# Reading side-chain changes in a minibinder for a DUF86 protein

The binder covers a mostly helical surface on a bacterial DUF86 domain-containing protein. Glycines and nonpolar side chains there lie alongside polar and charged groups.

Target sequence: MTDDVVLNKKESVERCVRQIRNYWSLPSEVPFERDHLRQDAIALNLQRAAEQCIDLANHAVRVRRLGIPKDSREGFFLLAREGLIPSRLASLMAGMVGFRNVLVHQYQELDLAVLTEVVEHRLEDLLEFTDWILRLEDRKEKEEETP

Starting binder, 89 residues: MTKEKIEKLKEIIKETQRVQANLKKNKSFSEEDVKEFKELVDEYAELTGLKELFEGLPYTTDVEVASNSIDFFLNFATNVLKYAEKKLQ

All structures and binding effects here are computed, and none has been measured. Each step makes one change to the best design so far.

## Step 1: K87N

Q: Binder K87, in helix 4, rests against target E33 and forms a salt bridge with it. Which is predicted to bind more tightly, K87N or the starting design?

A: The starting design, by a wide margin. Asparagine hardly reaches E33, and binder V80 loses contact with target E117. Losing the salt bridge may contribute, but this step cannot establish that the charge is needed.

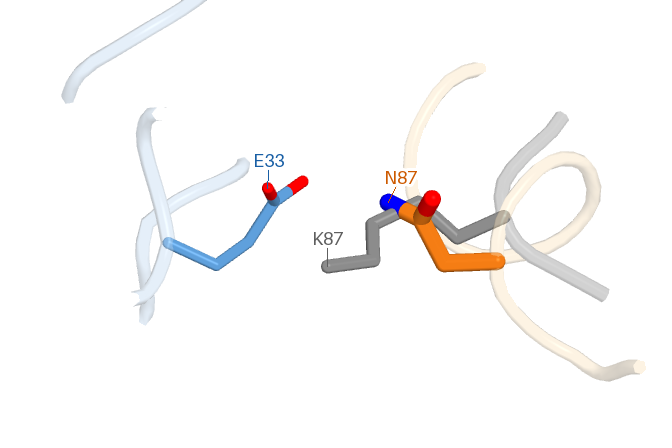
K87N beside target E33, with the old side chain gray, the new one orange and target residues blue. In every panel, a dashed line is a polar contact in that particular model; a bond that most other predictions lack is treated as absent in the text.

## Step 2: K5Q

Q: Binder K5, in helix 1, has no lasting contact with the target. My budget only covers variants expected to improve binding. Does K5Q qualify?

A: It doesn't; predicted binding falls sharply. Glutamine makes no lasting contact either, while binder L53 parts from target G98 and binder V80 from target E117. The effect may be indirect, since contacts at position 5 don't explain it.

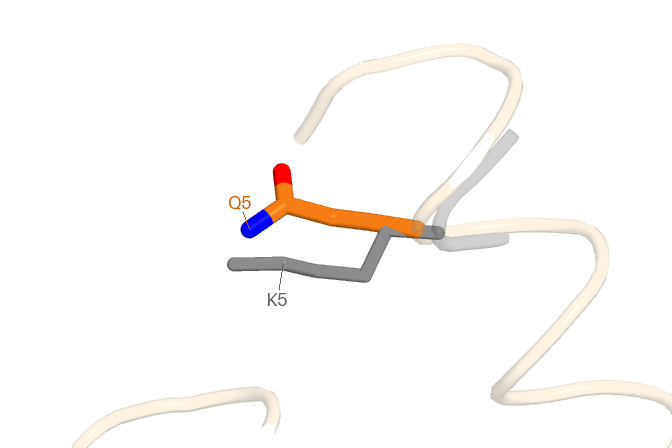
K5Q, with no target residue near enough to draw.

## Step 3: F76I

Q: Binder F76, in helix 4, lies against target V114 and E117. Can I order F76I without worrying about losing binding?

A: No, binding is predicted to drop steeply. The variant cannot be placed reliably on the target. Isoleucine is still nonpolar, but its shorter, branched shape probably cannot replace the broad face of a ring.

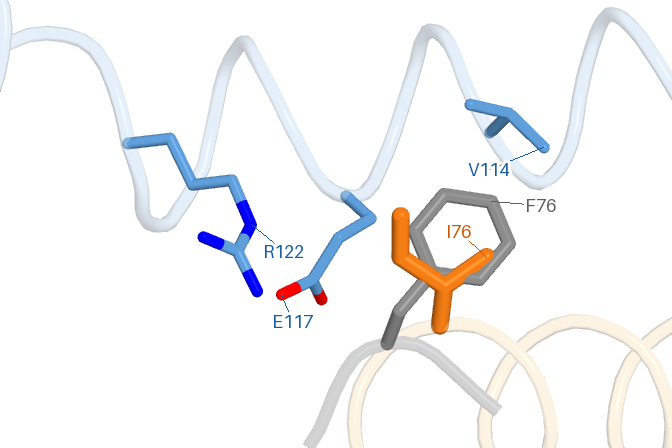
F76I with target V114, E117 and R122.

## Step 4: L53M

Q: Binder L53, in helix 3, touches target G98 and F99. Compare L53M with the starting design: which should bind more tightly?

A: L53M is predicted to, and it becomes the best design so far. Methionine keeps both contacts and adds target G95. Glycines leave the helix backbone exposed, and a longer, flexible side chain plausibly lies along it well. Elsewhere, binder M1 meets target D111 and binder N79 gains a hydrogen bond to target H121, while binder G49 loses its backbone hydrogen bond to target Q106.

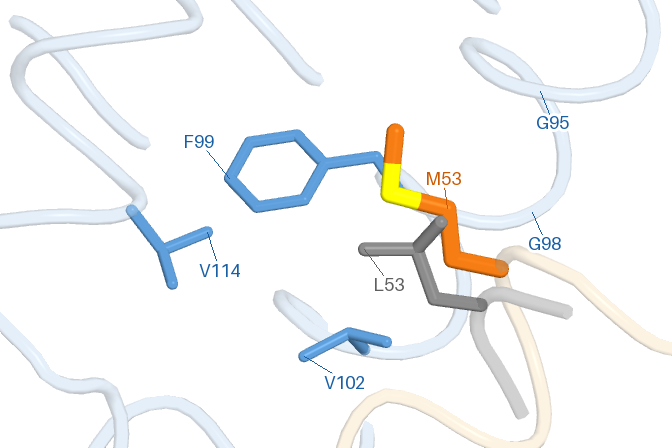
L53M with target G95, G98, F99, V102 and V114.

## Step 5: M1H

Q: Binder M1, in the loop that begins the chain, now leans on target D111. If I pay only for improvements, does M1H qualify?

A: It doesn't; computed binding is much weaker. Histidine keeps the contact and hydrogen-bonds to D111, but the bond from binder N79 to target H121 disappears. That exchange does not clearly account for so large a loss.

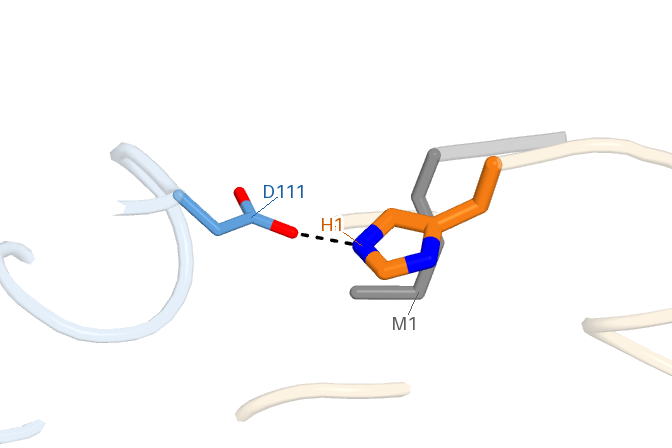
M1H beside target D111.

## Step 6: N68M

Q: Binder N68, in helix 4, hydrogen-bonds to target S87 and sits against target R88. Is N68M safe to order?

A: No, a large loss of binding is expected, and no dependable bound arrangement emerges. Methionine lacks asparagine's hydrogen-bonding amide, so it probably suits this polar spot poorly.

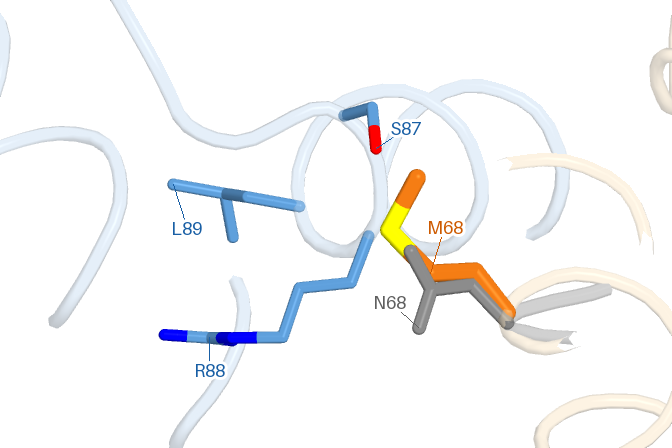
N68M overlaid on the earlier design's pose, with target S87, R88 and L89.

## Step 7: E64Y

Q: Binder E64, in helix 4, only grazes target S87. Which should bind more tightly, E64Y or the best design so far?

A: The best design so far is predicted to. Tyrosine finds no consistent partner on the target. The change trades a charge for a bulky ring, though the contacts offer little explanation for the decline.

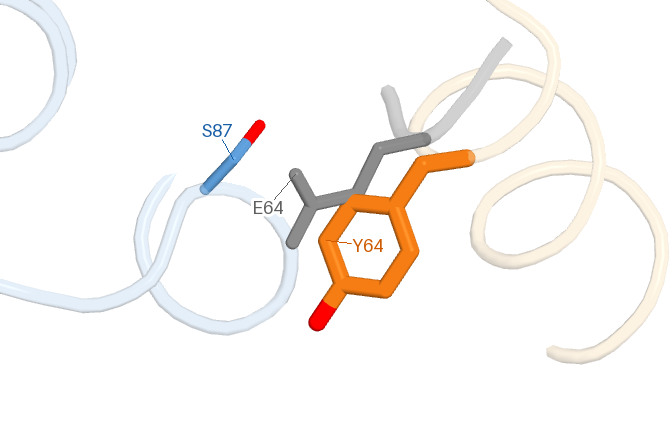
E64Y near target S87.

## Step 8: F76L

Q: With L53M in place, binder F76 rests on target E117. Does F76L earn a place in a budget reserved for improvements?

A: It doesn't; modelled binding is far weaker, and the binder's placement becomes uncertain. Leucine fares like isoleucine, which suggests that nonpolar character is not enough and that the ring's size or flatness matters.

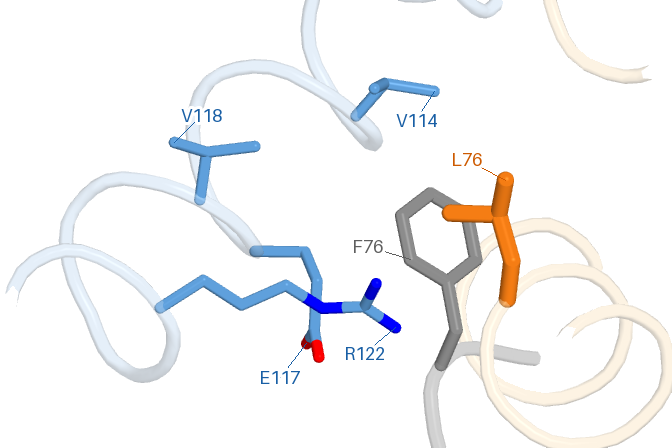
F76L with target V114, E117, V118 and R122.

## Step 9: K87E

Q: Binder K87 still forms its salt bridge with target E33. Can I reverse the charge with K87E without losing binding?

A: Yes, predicted binding holds about steady, though the change is not carried forward. Glutamate touches target L112 and hydrogen-bonds to the backbone of target A113, while binder K5 gains a salt bridge to target D111. These contacts may replace the link to E33, a compensation that asparagine did not provide.

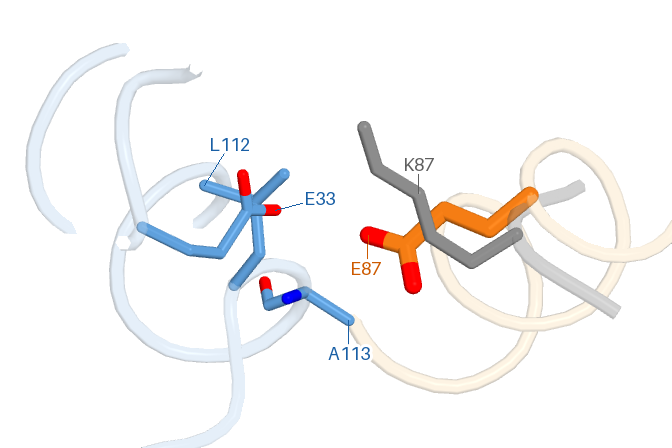
K87E with target E33, L112 and A113.

## Step 10: Y83I

Q: Binder Y83, in helix 4, covers target A113, T116 and E117 and hydrogen-bonds to target H121. Between Y83I and the best design so far, which should bind more tightly?

A: Y83I has the stronger predicted binding and is kept alongside L53M. Isoleucine still covers A113, T116 and E117, perhaps fitting more neatly than the large ring. Binder N75 gains a hydrogen bond to target R122. Neither position 83 nor binder N79 now bonds to H121, so those bonds appear dispensable.

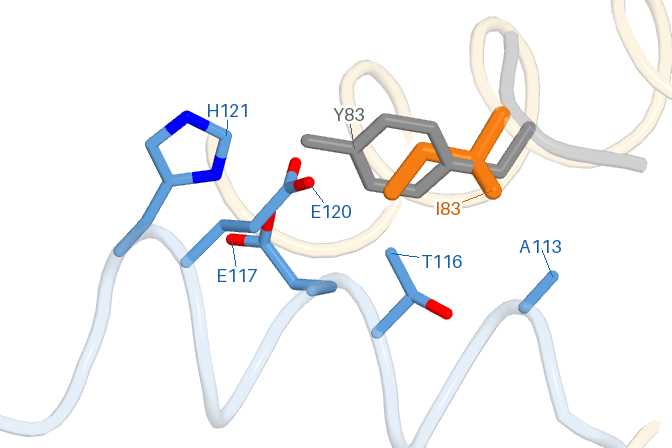
Y83I with target A113, T116, E117, E120 and H121.

## Step 11: F76K

Q: Binder F76 lies against the negatively charged target E117. If I can only fund gains in binding, does F76K qualify?

A: It doesn't; predicted binding goes down a long way. Lysine forms a salt bridge with E117 and binder N79 touches target H121, but binder M53 loses target G95. The charge pair apparently cannot repay the loss of the ring's packing.

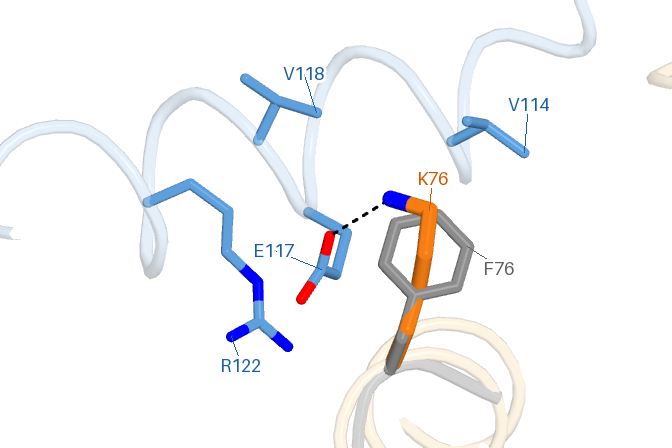
F76K with target V114, E117, V118 and R122.

## Step 12: I83L

Q: Binder I83 contacts target A113, T116 and E117. Can I order I83L and expect to keep binding?

A: No, binding is predicted to drop. Leucine reaches the same residues, but binder V80 loses contact with A113. The two side chains differ only in where they branch, so exact shape probably matters here.

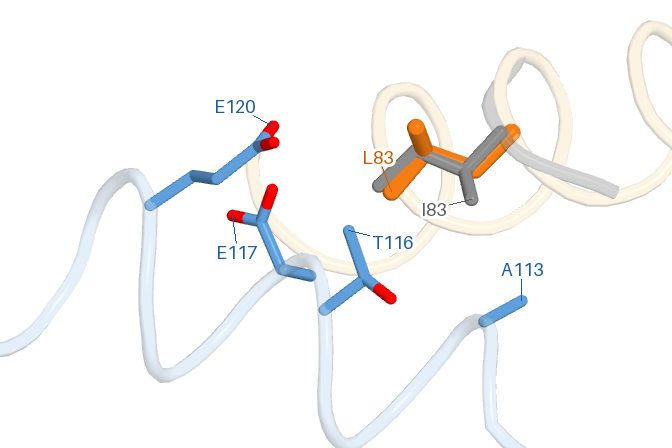
I83L with target A113, T116, E117 and E120.

## Step 13: V80R

Q: Binder V80, in helix 4, nestles among target A113, V114 and E117. Which should hold the target more tightly, V80R or the best design so far?

A: The best design so far, by a large predicted margin. The variant has no trustworthy bound position. Although arginine could in principle pair with E117, it is probably too long and polar for the space valine fills.

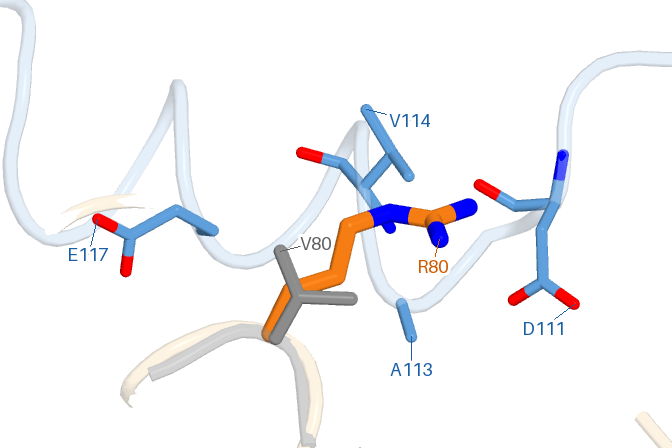
V80R overlaid on the earlier design's pose, with target D111, A113, V114 and E117.

## Step 14: S69R

Q: Binder S69, in helix 4, just brushes target S91. Does S69R qualify for my improvements-only budget?

A: It doesn't; computed binding goes down. Arginine also only skims S91. In helix 3, binder E52 gains contact with target Q106, and binder M53 and E55 gain backbone hydrogen bonds to target R73. These additions leave the decline unexplained.

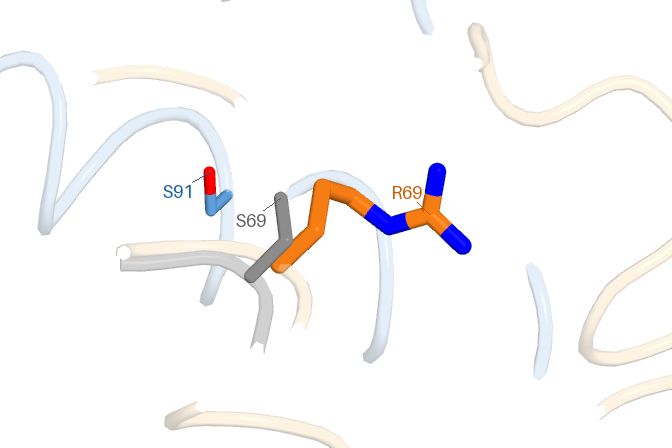
S69R near target S91.

## Step 15: M53F

Q: Binder M53 stretches across target G95, G98 and F99. Can I order M53F without putting binding at risk?

A: No, much weaker binding is expected. Phenylalanine touches the same residues, so the contacts alone give no reason. A rigid ring may fit this shallow patch less comfortably than either methionine or leucine.

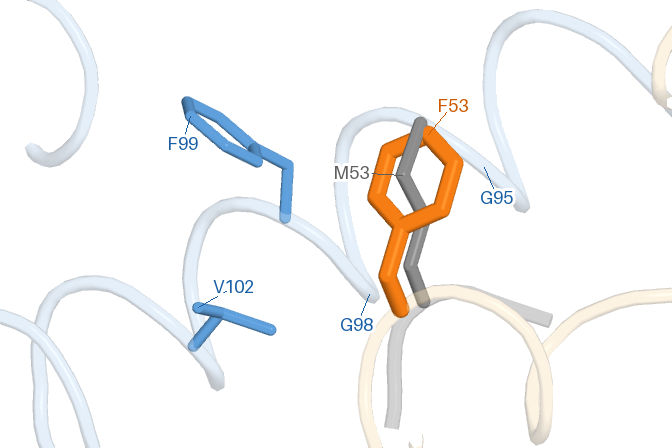
M53F with target G95, G98, F99 and V102.

## Step 16: N75D

Q: Binder N75, in helix 4, hydrogen-bonds to target R122. Compare N75D with the best design so far: which should bind more tightly?

A: Neither; their predicted binding is about equal, and N75 stays. Aspartate makes a salt bridge with R122 but also sits near the negative charge of target E117. The attraction and repulsion may cancel.

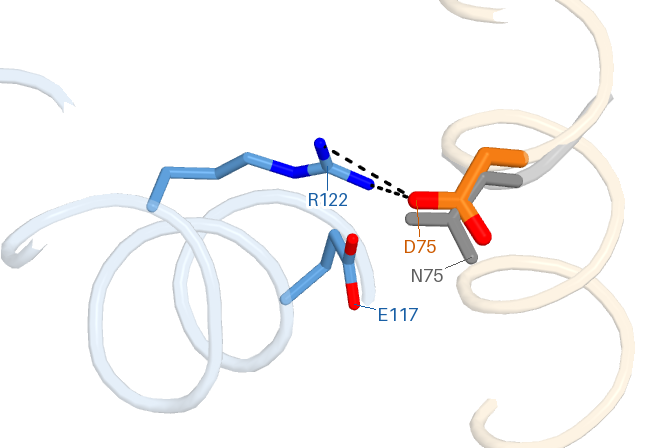
N75D with target E117 and R122.

## What this target wants from a binder

The best design overall carries L53M and Y83I. It is predicted to bind far better than the starting design, and its interface is modelled with confidence.

Final binder: MTKEKIEKLKEIIKETQRVQANLKKNKSFSEEDVKEFKELVDEYAELTGLKEMFEGLPYTTDVEVASNSIDFFLNFATNVLKIAEKKLQ

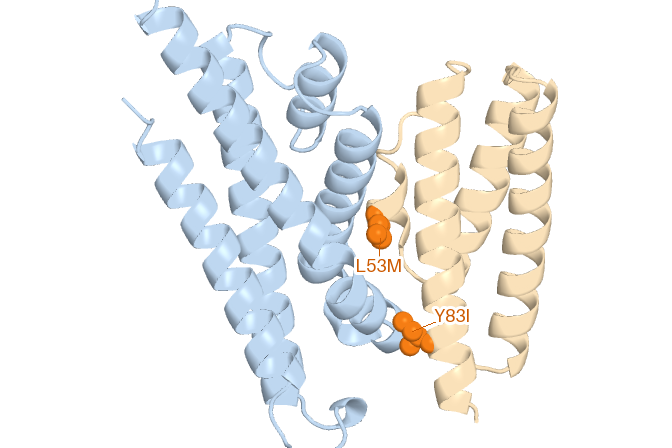
The final complex, with the target pale blue, the binder pale orange and the side chains changed by L53M and Y83I as orange spheres.

Binder helices 3 and 4 carry most of the interface. In helix 3, the predictions favor flexible methionine at position 53 over leucine or phenylalanine for covering target G95, G98 and F99. Nearby, binder L50 meets target V102 and V114, and binder E52 and E55 make polar contacts with target R73, though these positions were not varied.

Along the target stretch from A113 to E117, the predictions favor nonpolar binder side chains of particular shapes: an aromatic ring at 76, compact valine at 80 and isoleucine at 83. On the flanks they favor small polar groups, with binder N68 facing target S87 and either asparagine or aspartate at 75 facing target R122. Binder position 87 accepts lysine or glutamate, each with its own partners, but fares poorly with asparagine.

The predictions argue against trading the packing at binder positions 76 and 80 for a positive charge, even with target E117 close by, and against adding bulk at 64 or 69. They also favor keeping binder M1 and K5, where changes are costly for reasons the contacts do not make clear.